The target is a DUF2591 domain-containing protein from Cupriavidus.

Target sequence: MKVSELQEGLLDYWVAKALGDREISMRDGKCESRFHPDFDFHLFSPTVAWHEAGPIIQANNIQIGPPTGAVHRYGGPNAGWGPSGFWSACTWHAGVDGKRAFGHDKDSPLVAAMRCYVMLKFGREVPEVTQ

Starting nanobody, numbered sequentially along the chain: QVQLVESGGGVVQPGRSLRLSCAASGSIDNIVEMGWYRQAPGKQRELVASILVDTSDTNYADSVKGRFTISRDNSKNTMYLQMNSLKPEDTAVYYCYALVEYEDSKGNINLYDYWGQGTQVTVSS

Predicted starting complex, target first:
């Protein structure tokens, strides 16, 4: 399954897997997690919750850019240095595949950033989830 | 390297339709995004529409929503812009672009943009 296609709770799931420090449970298409068997599961949604995404973004030096629509510079083929109609994210850290990670999303900087993080940790594709 | 060739521009009356094409060739396996910008005389180049290759997600400028549709034919590596209900303010040179994942000389993977030469669209009575 391509990382670029991950959405919502499934994307949150792979972010939790990439962190590798918690137990994960899927409930009603939502990712829940806990740090120890003695604790309850709680919603884990870095794709919508800035307080969960922020530490991941900071720790991995993830750069986030808005869509380049109205702010795009004009000047011919060599003047546009990063046109994108989507929220974009990238990092200079080499991923597990030795390649630079990136992510895009139509509406959400957090989705773009979390796709970038999952790509950083797992490469371009992840296993199909057989739960 | 990626090469982009636009076609389908022309002169039409208001309310009519045109379909632009952008054919991609070269090192096309790593294209992440394709889209269209336009530039009217004396104005800045503006985003018209974009499509993500992997998801087919689309985005549109507010001025064209509901009138223009971007699409892609994976078998031909060709992107289309269907432009309906054309208005005089749509008159511009339309440029296709592609955002490509590209390995630099240090082995790092970067995103780089490629542009076509442009095709003129004129909407006049």
């Amino acid at each position: 399954m391509k990382v670029s296609e991950l959405q919502e709770g499934l994307l949150d799931y792979w972010v939790a897997k990439a962190l590798g420090d918690r137990e994960i449970s899927m409930r009603d298409g939502k990712c829940e997690s806990r740090f120890h068997p003695d604790f309850d599961f709680h919603l884990f949604s870095p794709t919508v919750a800035w307080h969960e995404a922020g530490p991941i973004i900071q720790a991995n030096n993830i750069q986030i850019g808005p869509p380049t629509g109205a702010v795009h510079r004009y000047g011919g083929p060599n003047a546009g240095w990063g046109p994108s109609g989507f929220w974009s994210a990238c990092t200079w850290h080499a991923g597990v595949d030795g390649k630079r990670a990136f992510g895009h999303d139509k509406d959400s900087p957090l989705v773009a950033a979390m796709r970038c993080y999952v790509m950083l940790k797992f490469g371009r594709e992840v296993p199909e989830v057989t739960q | 390297q990626v090469q982009l060739v636009e076609s389908g521009g022309g002169v039409v009356q208001p309310g009519r339709s045109l379909r632009l094409s952008c054919a991609a060739s070269g090192s096309i396996d790593n294209i992440v995004e394709m889209g269209w910008y336009r530039q009217a005389p004396g104005k800045q180049r503006e985003l018209v529409a974009s499509i993500l290759v992997d998801t087919s997600d689309t985005n549109y400028a507010d001025s064209v929503k509901g009138r223009f549709t971007i699409s892609r034919d994976n078998s031909k590596n060709t992107m289309y812009l269907q432009m309906n209900s054309l208005k005089p303010e749509d008159t511009a040179v339309y440029y296709c672009y592609a955002l490509v994942e590209y390995e630099d000389s240090k082995g790092n993977i970067n995103l780089y943009d490629y542009w076509g030469q442009g095709t003129q669209v004129t909407v006049s009575s």

Every structure described here, and every gain or loss in binding, is a computed prediction rather than a measurement.

## Trial 1: L52Y+N59V

With L52Y+N59V, predicted binding suffers. In the starting design, CDR2 residue L52 lies against target F86 and H104, while N59 contacts the same F86 and hydrogen-bonds to the backbone of target G85. Tyrosine needs more room than leucine, and valine has no side-chain group that can make that hydrogen bond. Either could be responsible, as the variant cannot be placed reliably on the target. The starting design remains the incumbent, the best so far.

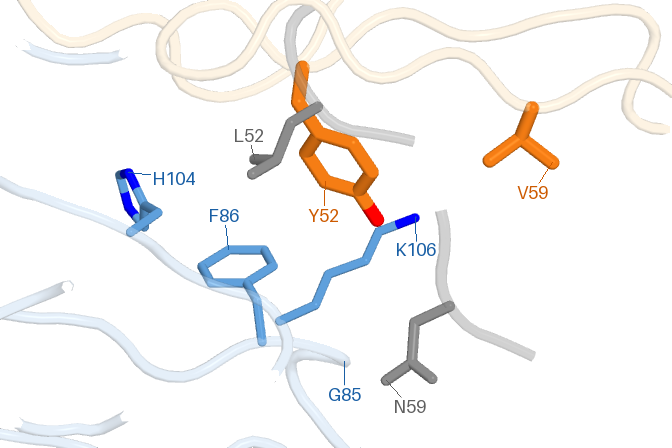
L52Y+N59V near target G85, F86, H104 and K106, with old side chains in gray, new ones in orange and target residues in blue. Each close-up shows one of several predicted models, with close polar atoms joined by dashes; some don't hold up in repeat predictions, and the text doesn't count them.

## Trial 2: S50E

Following S50E, computed binding to the target is reduced. The small S50 of CDR2 sits against target F86. Glutamate may be too long for this space, and its charge would be poorly compensated beside an aromatic ring. The model finds no dependable binding geometry, and serine stays.

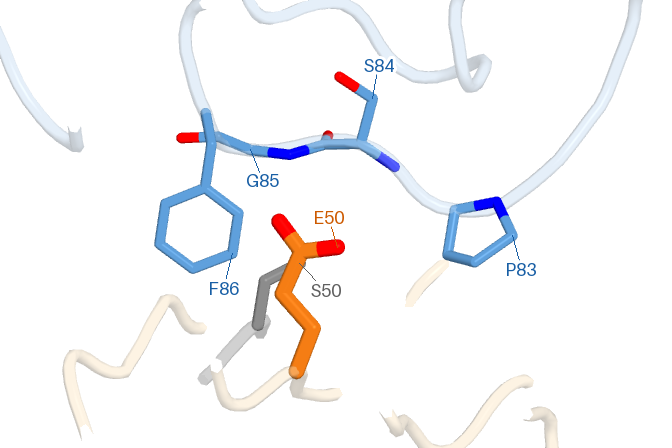
S50E beside target P83, S84, G85 and F86.

## Trial 3: N110K

The N110K change is predicted to hurt binding. In CDR3, N110 forms a hydrogen bond with target R100. Lysine would replace a neutral amide with a positive charge next to that arginine, a plausible source of repulsion, although the variant's placement is too uncertain to confirm it. The incumbent stands.

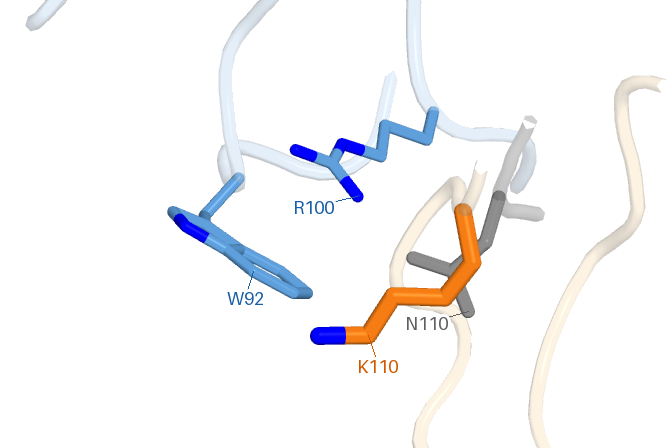
N110K, superimposed on the earlier design's pose, with target W92 and R100.

## Trial 4: D54I

With D54I, modelled binding weakens. D54 of CDR2 makes a salt bridge to target K2 and both touches and hydrogen-bonds to target S4. An isoleucine side chain can supply neither polar interaction, which probably explains the loss. No reliable complex emerges, and aspartate is retained.

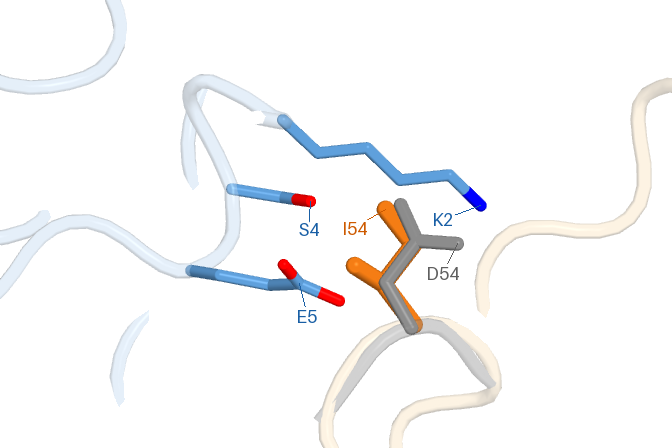
D54I, overlaid on the earlier design's pose, near target K2, S4 and E5.

## Trial 5: N59P+L111V

Following N59P+L111V, predicted binding is reduced. Proline removes the amide through which binder N59 bonds to the target G85 backbone, and it also constrains the nanobody's own backbone. In CDR3, valine shortens the side chain with which L111 reaches target F102. The variant's orientation is unresolved and the two effects cannot be separated, so neither replacement is kept.

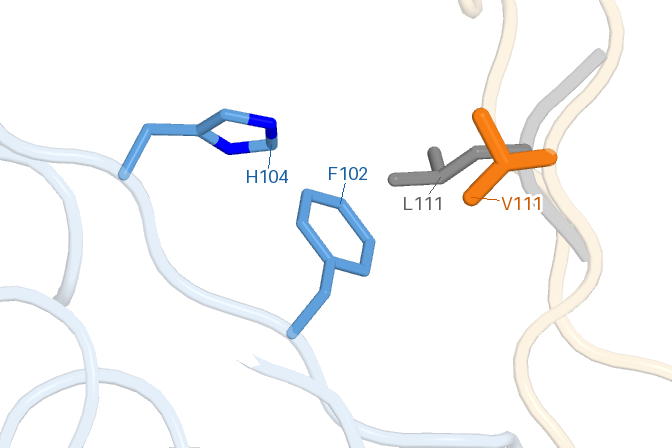
L111V, superimposed on the earlier design's pose, with target F102 and H104.

## Trial 6: T55L

The T55L change is expected to hurt binding. T55, in CDR2, only grazes target S4 and E5, so the old contacts offer little explanation, and the new ones cannot be assigned with confidence. A larger nonpolar group may be ill suited to this polar edge beside binder D54. Threonine stays.

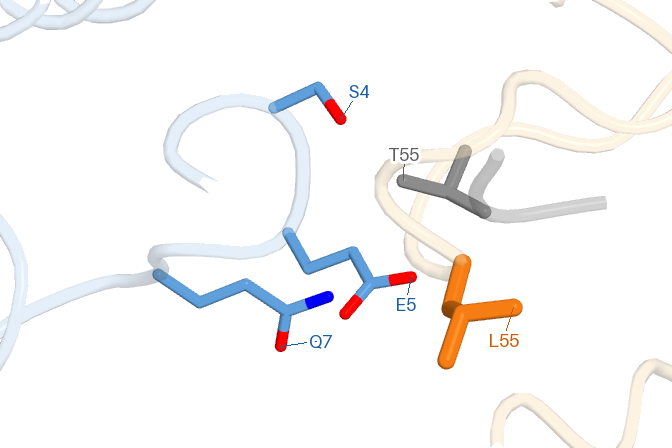
T55L near target S4, E5 and Q7.

## Trial 7: L99F

With L99F, computed binding suffers. L99 of CDR3 makes only marginal contact with target P83 and H104. That might suggest room for a larger residue, yet the phenylalanine variant has no well-defined position on the target. The rigid ring may crowd the interface or disturb CDR3, but the contacts do not settle the cause. The incumbent is unchanged.

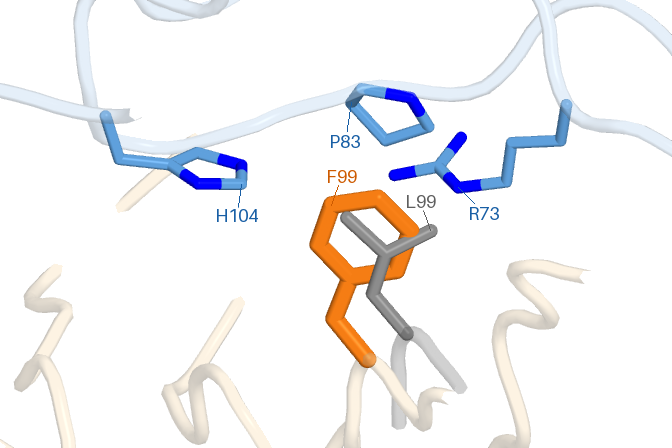
L99F with target R73, P83 and H104.

## Trial 8: E33D

Following E33D, modelled binding to the target declines. E33 of CDR1 hydrogen-bonds to target S84 and the G85 backbone, and rests against S84 and F86. Aspartate keeps the charge but is one methylene shorter. Although no trustworthy pose is obtained, the result suggests that this target loop requires the reach of glutamate, which is retained.

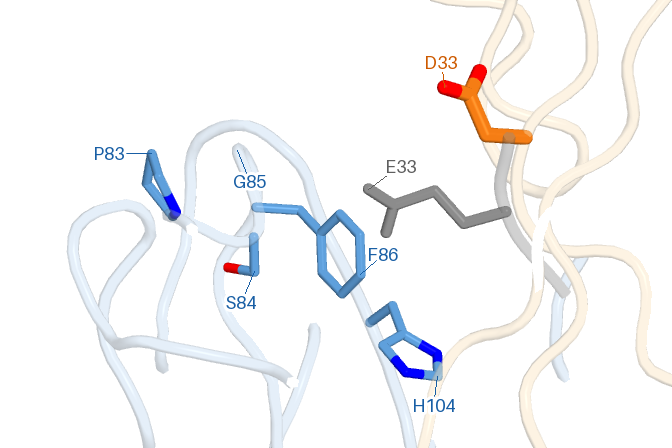
E33D with target P83, S84, G85, F86 and H104.

## Trial 9: Y97N

The Y97N change is predicted to weaken binding. Y97, at the base of CDR3, lies against target P83, as do framework residues Y37 and W115. Aromatic rings are good partners for proline, and the small, polar asparagine probably cannot offer an equivalent surface. The variant's binding mode is uncertain, and the starting design remains the incumbent.

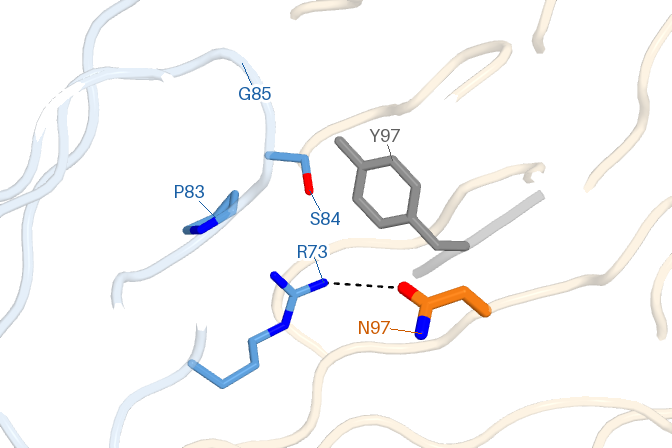
Y97N near target R73, P83, S84 and G85.

## Trial 10: Y112W

With Y112W, predicted binding improves. Y112 of CDR3 has no persistent contact with the target, whereas W112 packs against target G76 and P77. The larger indole appears to reach a loop where glycine leaves the backbone exposed and proline offers a nonpolar ring. Binder N108 also gains contact with target R100. This variant becomes the incumbent.

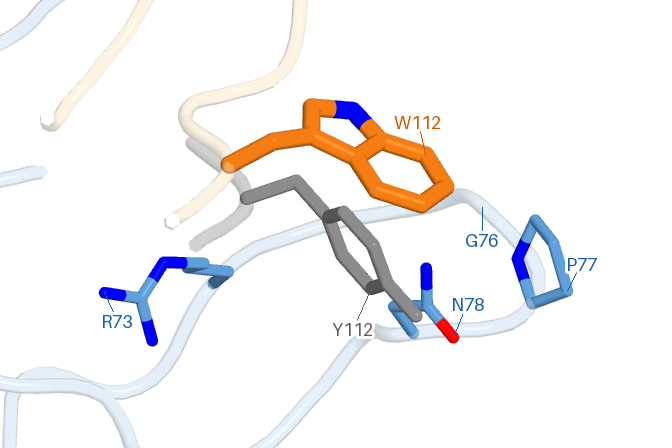
Y112W with target R73, G76, P77 and N78.

## Trial 11: L52I

Following L52I, computed binding is greatly reduced. Isoleucine matches leucine in size and hydrophobicity but branches closer to the backbone. The fit of CDR2 residue L52 against target F86 and H104 therefore seems to depend on shape, a reading compatible with the earlier paired tyrosine replacement. The variant cannot be positioned reliably, and leucine stays.

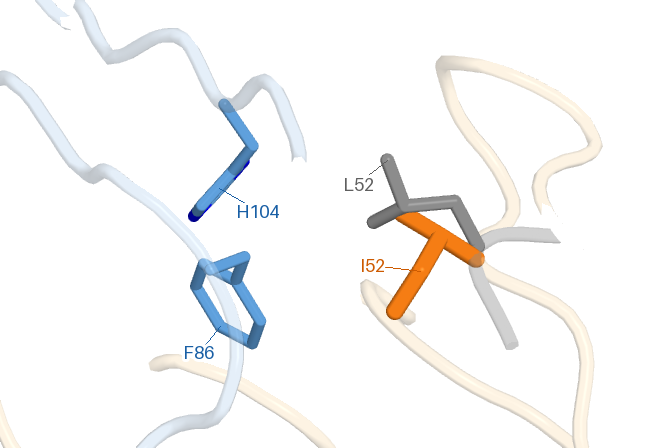
L52I beside target F86 and H104.

## Trial 12: N108E+Y114R

The N108E+Y114R change is predicted to help binding. In CDR3, N108 rests against target R100, while E108 only brushes it, and position 114 makes no lasting target contact as either tyrosine or arginine. Elsewhere, binder L47 gains contact with target G85 and binder Y97 loses its contact with P83.

These contacts do not clearly explain the gain. Attraction between E108 and the positive target K99 and R100 is possible, but neither replacement can be credited alone. Both join W112 in the incumbent.

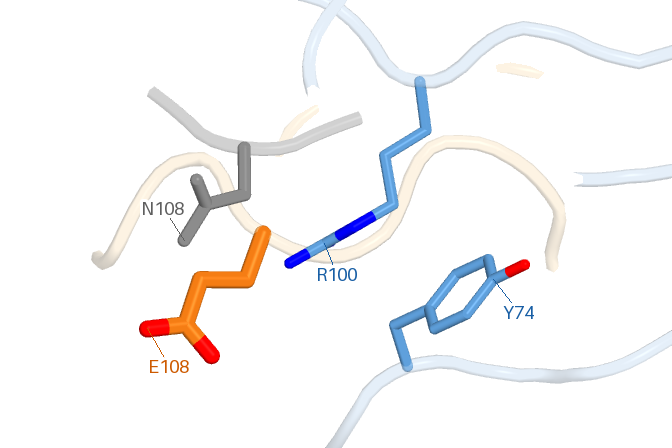
N108E near target Y74 and R100.

## Trial 13: I109Y

With I109Y, modelled binding improves. In the incumbent, I109 of CDR3 no longer lies against target K99 as it did at the start, and only skims R100. Y109 restores packing on K99, plausibly because a long, flat aromatic side chain suits the aliphatic stem of lysine. The replacement is carried forward.

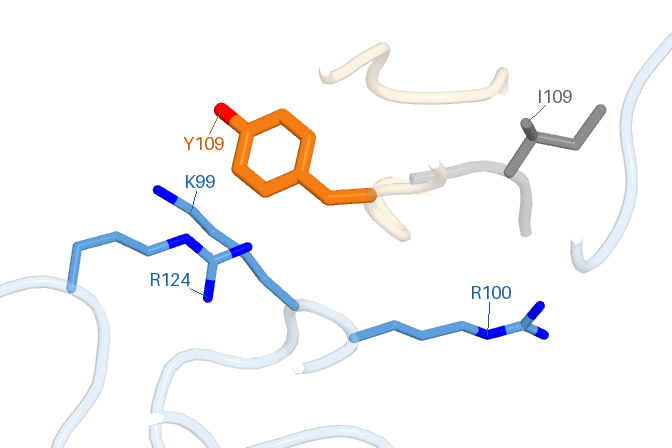
I109Y, with the previous binder overlaid on the new pose, near target K99, R100 and R124.

## Trial 14: D54G+W112E

Following D54G+W112E, predicted binding is reduced. Glycine at binder position 54 gives up the salt bridge to target K2 and the hydrogen bond to S4, leaving only slight contact with S4 and E5. Binder W112, which in this incumbent packs against target N78, becomes a glutamate that scarcely reaches target R73. Both losses agree with the earlier single replacements at these positions, though their shares are unknown. The incumbent keeps D54 and W112.

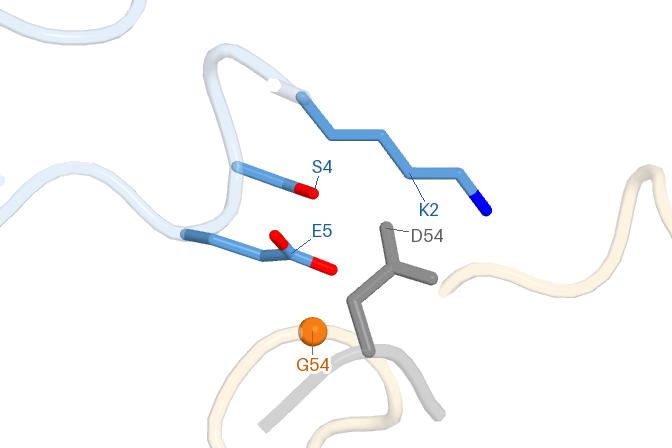
D54G near target K2, S4 and E5.

## Trial 15: L111E

The L111E change is expected to help binding. L111 of CDR3 contacts target F102. E111 preserves that contact, extends to target H104 and forms a hydrogen bond with it. Glutamate's methylenes appear to serve the aromatic ring while its carboxylate finds a polar partner. The gain comes despite binder V32 losing contact with F102 and binder E108 losing a salt bridge it had acquired with target R100. The replacement is kept.

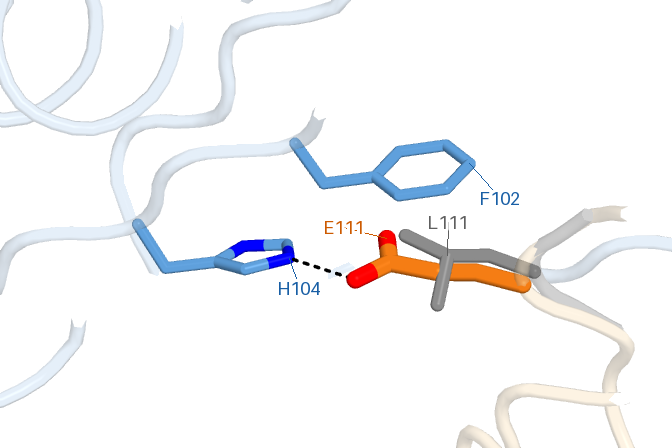
L111E with target F102 and H104.

## Final design and target preferences

The best design carries N108E+I109Y+L111E+Y112W+Y114R, all in CDR3. It is predicted to bind far better than the starting nanobody, with a confidently modelled interface.

Final sequence: QVQLVESGGGVVQPGRSLRLSCAASGSIDNIVEMGWYRQAPGKQRELVASILVDTSDTNYADSVKGRFTISRDNSKNTMYLQMNSLKPEDTAVYYCYALVEYEDSKGEYNEWDRWGQGTQVTVSS

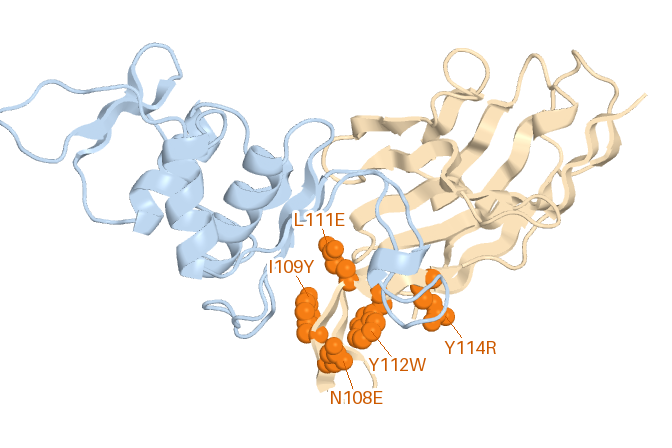
The final complex, with the target in pale blue, the binder in pale orange and side chains that differ from the start as orange spheres.

The predictions favor preserving the contacts around target P83 to F86. Binder E33 supplies a carboxylate long enough to bond with S84 and G85, N59 an amide for the G85 backbone, S50 a small side chain beside F86, and L52 a leucine shaped to F86 and H104. Aromatic Y37 and W115 cover P83, and tyrosine is preferred to asparagine at 97 even though its contact does not persist. Nearby, acidic D54 pairs with target K2 and S4, and the T58 backbone bonds to target K106.

Along target K99 to H104, the models favor an aromatic residue at binder position 109 for K99 and F102, a neutral hydrogen-bonding residue at 110 for R100, and glutamate at 111 for F102 and H104. Binder E101 adds packing on F102 and a salt bridge to target R124. Tryptophan is favored at 112, although its contacts with the target G76 to N78 loop vary and are not among those of the final model. E108 and R114 are supported only as a pair.

The predictions argue against shortening binder E33, changing the branching of L52, removing the carboxylate of D54, placing lysine at 110, or introducing the larger side chains tried at 50, 55 and 99.